Designing a nanobody against the chaperone NapD

The target was NapD, a small chaperone from Gammaproteobacteria that assists the maturation of periplasmic nitrate reductase. Its site centered on a beta sheet with exposed hydrophobic side chains, bordered by charged residues and an acidic C-terminal stretch.

Target sequence: MTEILHIASFIVRHREPGASALDDFLTGAPQMQCVARADGRSIVLCEGESETELMQAIDALQALQGVLGVSLVYHHAEPRDELLQEIEP

Starting nanobody: QVQLVETGGGLVQPGGSLKLSCAASGSKLIFYVMGWYRQAPGKQRELVATMLLGGATLSEDSVKGRFTISRDNAKNTVYLQMNSLKPEDTAVYYCNAVRSGGGIKQYWGQGTQVTVSS

Predicted complex (target, then binder):
């Protein structure tokens, strides 16, 4: 059947140097992107093909210099085709 | 091709309230991280509040307790309730929608002016 896509949102808590470490890391991780940042917190969206990939992403983010913690605040898995559909007006 | 249209800006006295609306077409907002940003003249655009996938919210410390982001899924609209407004809140407010799934897609509205002045 259709490939299952996992979508997750992380809150990455960090000190000021952690923002640079996070940005550098994300340059090499196209499945993840920082979409918002305020007051030492960065919202990272992540997509993967399995829950294991999402957990590995959390571990990698937690290992970055200046990162104080990573929280998974949303996780959803569904067929890729359904997730990519756009709504007609 | 998501289109975002902000409304609800205006002139208000200090201590007053405004409710901004961001109406979306072209996709359901439940699939997006929604955000409100603001930009005052001569300053960088800054995040004000965001609603994460699943509905959890996050606000910048300077507006916590005063601004609330919410969403009406039936109207495909996200709101920013702004209370206890201060002159420092004067800015153009922008709606932002970001989605993952087959690549990152990001959309911005054109902005609505909020002016807090005596």
């Amino acid at each position: 059947m259709t490939e299952i896509l996992h979508i997750a949102s992380f809150i990455v808590r960090h000190r000021e140097p952690g923002a640079s470490a996070l940005d550098d890391f994300l340059t090499g991780a196209p499945q993840m992107q920082c979409v918002a940042r305020a007051d030492g917190r960065s919202i990272v969206l992540c997509e993967g093909e399995s829950e294991t990939e999402l957990m590995q992403a959390i571990d990698a983010l937690q290992a970055l210099q200046g990162v104080l913690g990573v929280s998974l605040v949303y996780h959803h898995a569904e067929p890729r085709d359904e997730l990519l559909q756009e709504i007609e007006p | 091709q998501v289109q975002l249209v902000e409304t609800g800006g205006g002139l208000v006295q200090p201590g007053g309230s405004l409710k901004l609306s961001c109406a979306a077409s072209g996709s359901k907002l439940i699939f997006y991280v929604m955000g409100w940003y603001r930009q005052a003249p001569g300053k960088q655009r800054e995040l004000v509040a965001t609603m994460l996938l699943g509905g959890a919210t996050l606000s910048e410390d300077s507006v916590k307790g005063r601004f609330t982001i919410s969403r009406d899924n039936a109207k495909n609209t996200v709101y920013l309730q702004m209370n206890s407004l201060k002159p420092e809140d004067t800015a153009v407010y922008y709606c932002n929608a970001v989605r993952s799934g087959g690549g990152i897609k990001q959309y911005w509205g054109q902005g609505t002016q909020v002016t807090v002045s005596s």

All structures and binding effects described here were computed, and none was measured. Residues are numbered sequentially along each chain, without an antibody numbering scheme.

In the starting model, the nanobody's CDR1 reached NapD's C-terminal stretch, CDR2 covered Ile11, Ile43, Val73 and Tyr74, and CDR3 lay across Ile7, Val35, Leu45 and Glu47. Each design was made from the working design, the best so far, and compared with it. All swaps were in the nanobody.

The first design put tryptophan in place of Lys28 and isoleucine in place of Val33, both in CDR1, and the pair was predicted to be neutral. Lys28 had rested on NapD's Ile87, and Val33 on its Leu45. Larger hydrophobic groups might have covered more of those residues, but the complex could not be modelled reliably, so their contacts were unknown. Neither swap was kept.

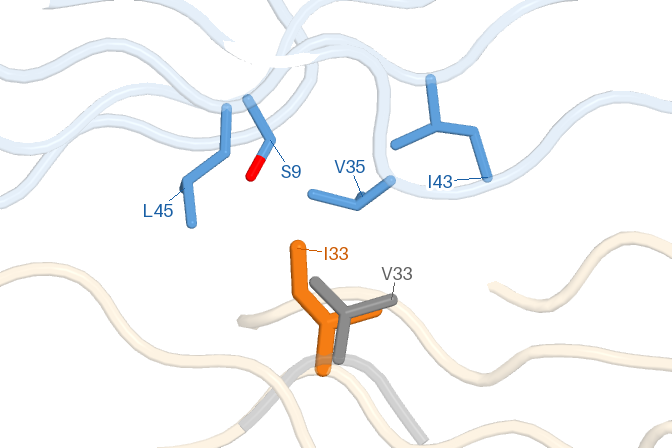
Isoleucine in place of Val33 near NapD's Val35, Ile43 and Leu45, with the old side chain gray, the new one orange and target residues blue. Only one of the repeated predictions is pictured each time, with dashes for its possible hydrogen bonds; the description keeps to bonds found in a majority of the models.

With tyrosine in place of Leu52 in CDR2 and alanine in place of Gly102 in CDR3, computed binding went down. Leu52 had sat against the target's Ile11, Ile43 and Val73, while the Gly102 backbone had hydrogen-bonded to Glu47. The ring may have crowded that aliphatic patch, or alanine may have constrained the loop, but no dependable structure emerged to distinguish these possibilities.

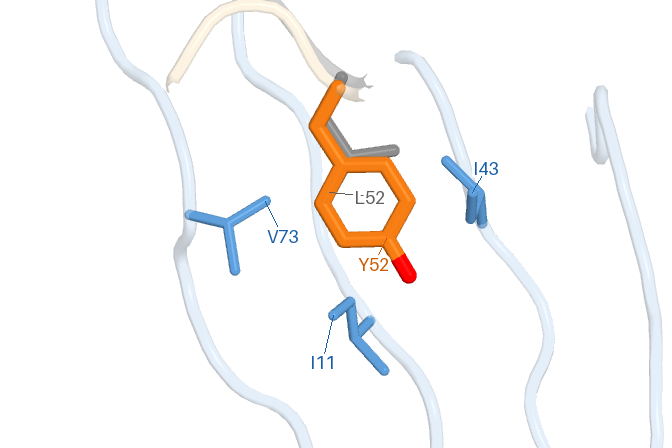
Tyrosine in place of Leu52, with NapD's Ile11, Ile43 and Val73.

Tyrosine in place of Gly102, on its own, left the ranking about level. The binding mode was again uncertain, leaving open whether the backbone bond to NapD's Glu47 survived. Tolerance of so large a residue hinted that Tyr52 had been the greater liability in the previous design. The starting nanobody remained the working design.

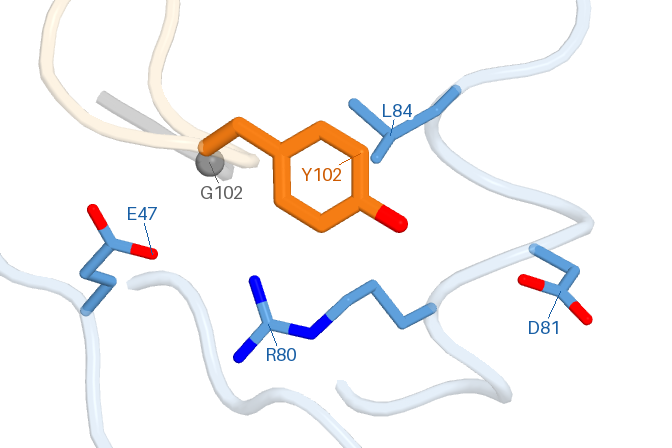
Tyrosine in place of Gly102, with NapD's Glu47, Arg80, Asp81 and Leu84.

A design with tyrosine in place of Leu53 in CDR2 and leucine in place of Ile104 in CDR3 underperformed in silico. Leu53 had leaned on the target's Tyr74, and Ile104 on its Gln33. Both swaps retained hydrophobic character while changing shape, but without a trustworthy model the loss could not be traced to either.

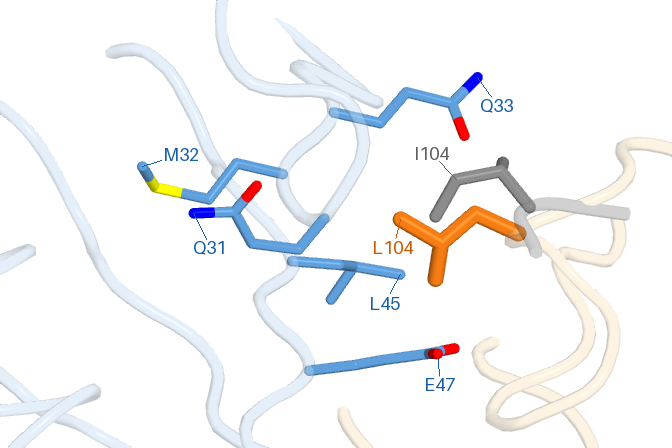
Leucine in place of Ile104, with NapD's Met32, Gln33, Leu45 and Glu47.

Asparagine in place of Tyr32 in CDR1 ranked far higher. The tyrosine had made no persistent contact with NapD, whereas asparagine settled against Leu45 and the whole nanobody shifted. Its Leu58 gained contact with the target's Ala36, Arg37 and Ala38, while Leu52 left Ile11 and Val73, and Ser59 lost a backbone hydrogen bond to Arg41. Removing the bulky ring probably let the nanobody seat better on the sheet. This became the working design.

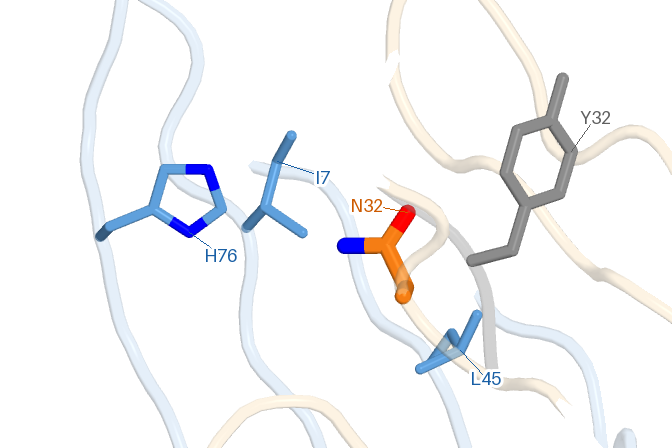
Asparagine in place of Tyr32, with NapD's Ile7, Leu45 and His76.

Next came asparagine in place of Ser27 in CDR1, with little change in computed binding. Serine had only grazed the target's Glu86, and asparagine only grazed Glu88. One small polar residue at the rim apparently served as well as another, and serine stayed.

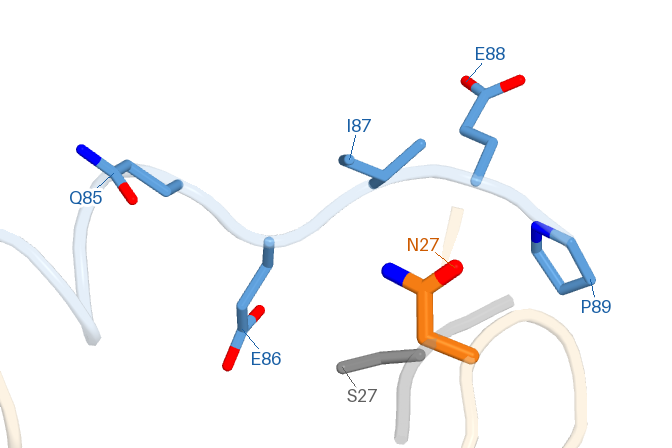
Asparagine in place of Ser27, beside NapD's Gln85 through Pro89.

Phenylalanine in place of Tyr107 in CDR3 was predicted to be neutral. Neither ring held a lasting contact with the target, so the hydroxyl presumably contributed little. Elsewhere, the nanobody's Lys28 and Leu29 picked up NapD's Ile87 and Leu83, and Ser100 lost its packing against Glu47. The swap was not retained.

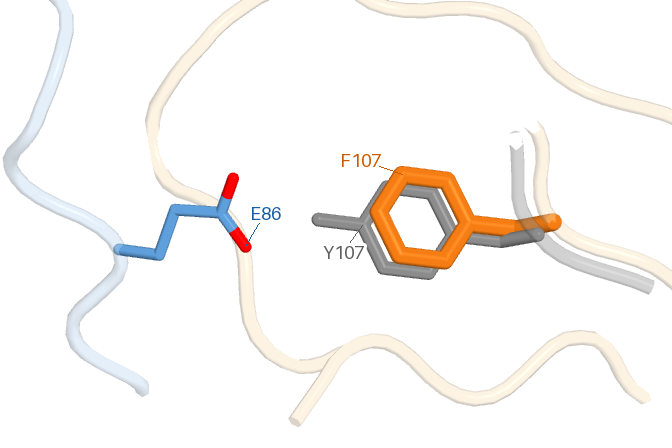
Phenylalanine in place of Tyr107, with NapD's Glu86.

The design with isoleucine in place of Thr50 in CDR2 ranked about the same. Threonine had brushed the target's Ala36 and Ile43, and isoleucine made firmer contact with Ala36. That small addition of nonpolar contact was apparently too little to matter, and threonine stayed.

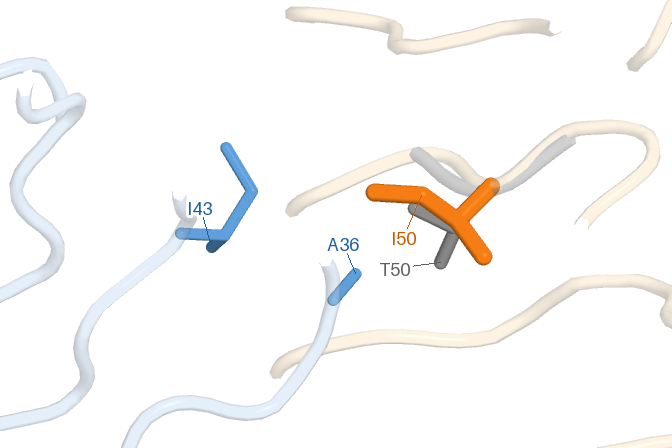
Isoleucine in place of Thr50, with NapD's Ala36 and Ile43.

Arginine in place of Leu29 in CDR1, together with alanine in place of Ser100 in CDR3, outperformed the working design in silico. Leucine had simply rested on NapD's Glu86. Arginine formed salt bridges with Glu78 and Glu86 and laid its chain against Leu83, a natural fit for a surface both acidic and hydrophobic. Alanine kept serine's contact with Ile7 but gave up its packing and hydrogen bond with Glu47. The nanobody's Gln106 also gained a hydrogen bond to Gln33, while Lys64 lost a salt bridge to Asp39. Charge pairing was a plausible source of the gain, though the swaps were not tested separately. Both were carried forward.

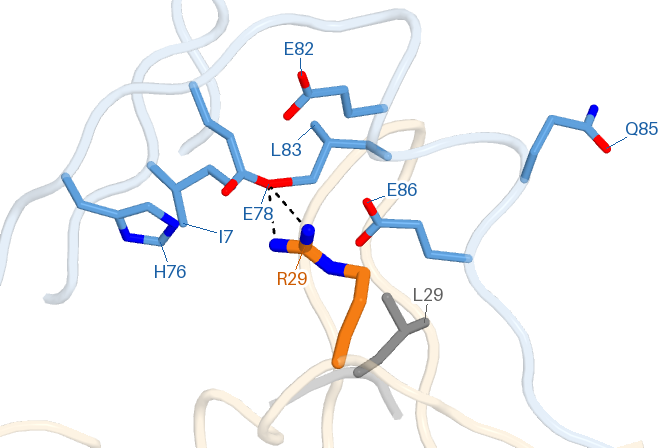
Arginine in place of Leu29, with NapD's Glu78, Leu83, Glu86 and their neighbors.

Isoleucine in place of Asn32 and methionine in place of Ala100 left computed binding essentially unchanged. Asn32 by then only skimmed the target's Ile7, Leu45 and His76, whereas isoleucine pressed on Leu45 and Tyr74. Methionine extended alanine's contact with Ile7 to Leu45 and Cys46. Other contacts were traded: the nanobody's Leu52 regained Val73 and Lys64 paired with Asp39 again, but Lys28 left Glu88 and Asp61 lost its backbone bond to Asp39. The fuller packing brought no net advantage and was not kept. It did suggest that shedding tyrosine's bulk at position 32 had mattered more than gaining an amide.

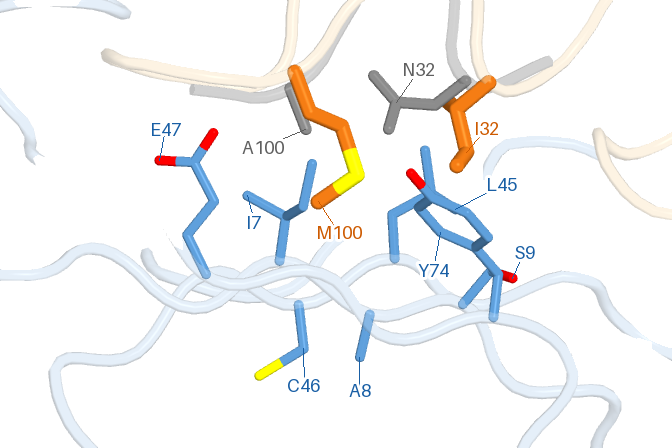
Methionine in place of Ala100 and isoleucine in place of Asn32, with NapD's Ile7, Leu45, Cys46 and Tyr74.

Arginine in place of Lys28 was predicted to be neutral. Lysine had lain against NapD's Glu88, while arginine lay against Glu86 and made a backbone hydrogen bond with it. The charge was conserved and neither formed a salt bridge, so this looked like an even exchange. Lysine remained.

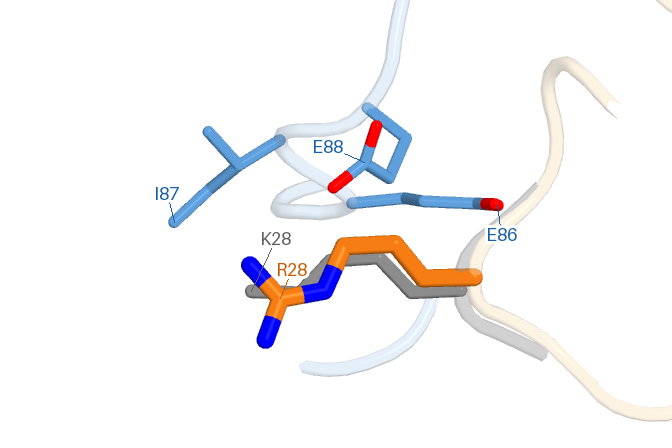
Arginine in place of Lys28, with NapD's Glu86, Ile87 and Glu88.

The design carrying threonine in place of Leu58 in CDR2 and isoleucine in place of Val98 in CDR3 was expected to be a weaker binder. Leu58 had spanned the target's Ala36, Arg37, Ala38, Arg41 and Ile43, but the shorter, more polar threonine scarcely reached Ile11 and Ile43. Ile98 kept valine's partners, Val35 and Leu45. The nanobody's Leu47 gained contact with Ala38, but Lys28 left Glu88, Ile104 left Glu47, and Gln106 lost its bond to Gln33. Losing leucine's broad coverage seemed the likelier cause, although crowding by Ile98 could not be excluded.

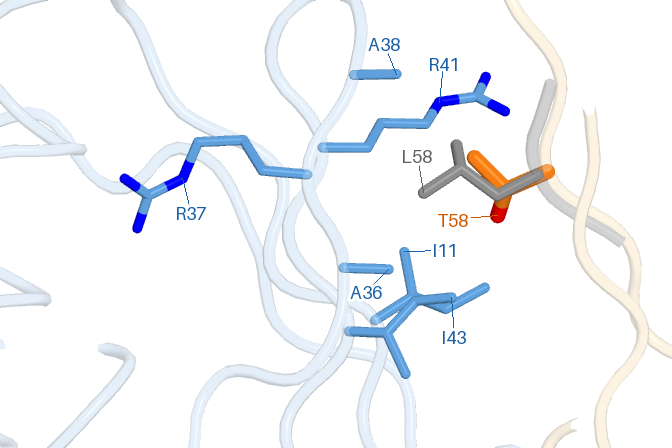
Threonine in place of Leu58, with NapD's Ala36, Arg37, Ala38, Arg41 and Ile43.

Putting glycine in place of Arg29 and serine in place of Ala100 was predicted to be deleterious. Glycine retained none of arginine's contacts with NapD's Glu78, Leu83 and Glu86, and the neighboring Lys28 lost Glu88. Serine recovered its hydrogen bond to Glu47, yet the design still fell behind. This supported a role for the arginine, though position 100 had again changed with it. Arg29 and Ala100 stayed.

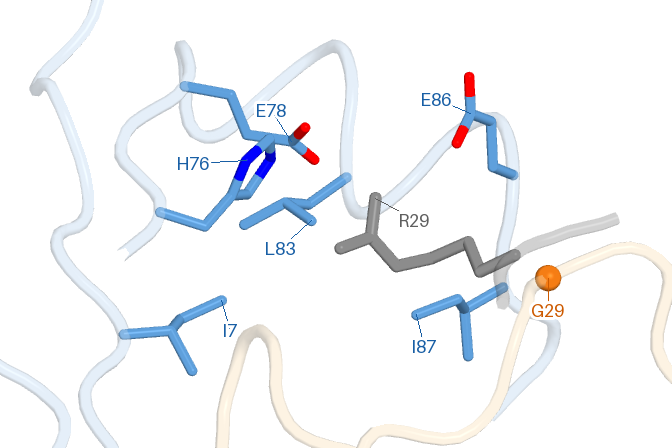
Glycine in place of Arg29, with NapD's Glu78, Leu83, Glu86 and their neighbors.

With histidine in place of Gly26 and asparagine in place of Lys28, both in CDR1, the ranking hardly moved. Glycine's backbone hydrogen bond to the backbone of the target's Glu88 gave way to histidine resting on Pro89. Asparagine lost lysine's contact with Glu88, and Arg29 lost its salt bridge to Glu78. The contacts did not explain why these losses cost so little, and neither swap was adopted.

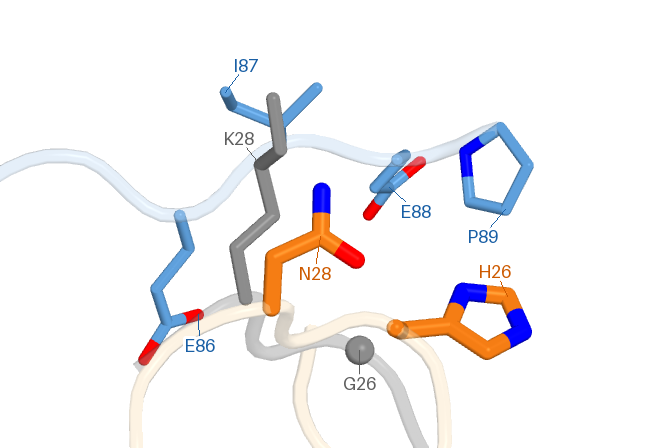
Asparagine in place of Lys28 and histidine in place of Gly26, beside NapD's Glu86 through Pro89.

Threonine in place of Lys28 made no appreciable difference to computed binding. Where lysine had rested on NapD's Glu88, threonine made only glancing contact with Glu86. Despite the acidic surroundings, a positive charge here appeared dispensable. The working design was unchanged.

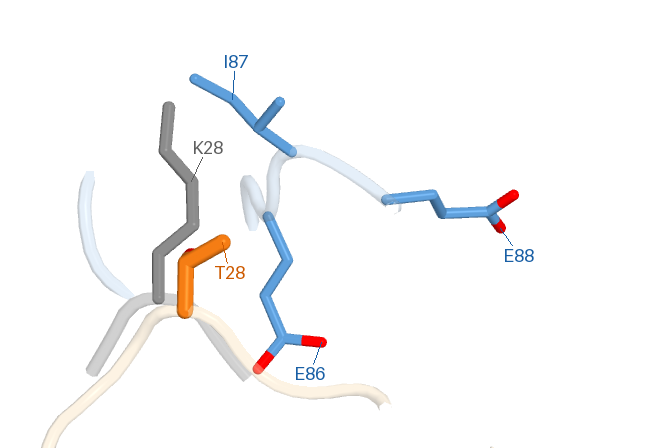
Threonine in place of Lys28, with NapD's Glu86, Ile87 and Glu88.

A design with isoleucine in place of both Leu52 and Thr57 in CDR2 ranked higher. Since the earlier shift, Leu52 had held only the target's Ile43, whereas isoleucine reached Ile11 and Val73 as well. Neither residue at position 57 made steady contact with NapD, and Lys28 let go of Glu88. A better fit of the beta-branched Ile52 to the hydrophobic patch was the simplest reading, but Ile57 could have helped indirectly. Both were kept.

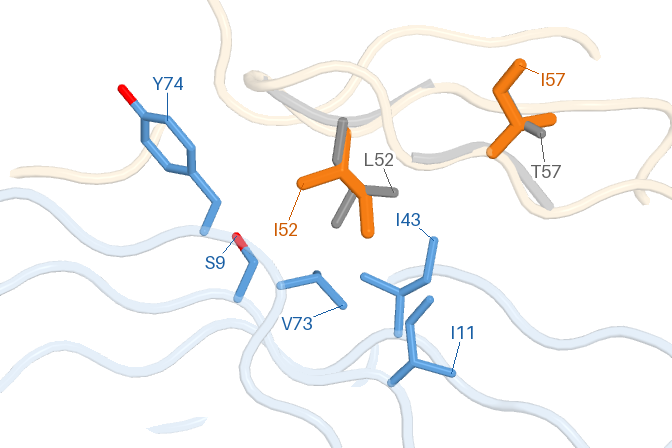
Isoleucine in place of Leu52 and Thr57, with NapD's Ile11, Ile43, Val73 and Tyr74.

That design was the best overall. It carried Arg29, Asn32, Ile52, Ile57 and Ala100, ranked far higher than the starting nanobody, and had a confidently predicted interface.

Final nanobody: QVQLVETGGGLVQPGGSLKLSCAASGSKRIFNVMGWYRQAPGKQRELVATMILGGAILSEDSVKGRFTISRDNAKNTVYLQMNSLKPEDTAVYYCNAVRAGGGIKQYWGQGTQVTVSS

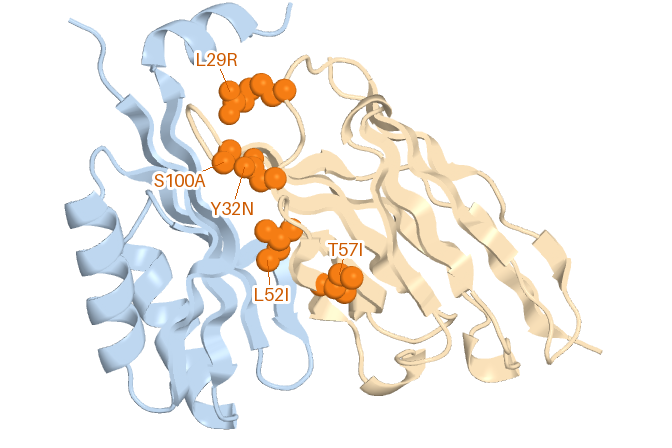
The final complex, with NapD pale blue, the nanobody pale orange and the side chains that differ from the start as orange spheres.

For this target, the predictions favored aliphatic side chains over the sheet: nanobody Ile52 on NapD's Ile11, Ile43 and Val73, Leu58 across Ala36 to Ala38, Leu53 on Tyr74, and Val33, Val98 and Ile104 around Leu45. The clearest preference was for something smaller than tyrosine at nanobody position 32. At the edges, the favored design placed Arg29 by the target's Glu78 and Glu86, Arg99 by Glu88 and Asp61 by Arg41, with the backbones of Gly101 and Gly103 bonding to Glu47. Arg99, Asp61 and those glycines were never varied.

The predictions argued against tyrosine at nanobody position 32 and, less firmly because the swaps came in pairs, against tyrosine at 52 or 53, threonine at 58 and glycine at 29. The swaps tried at 26 to 28, 50 and 107 offered little, and added hydrophobic contact did not by itself raise computed binding.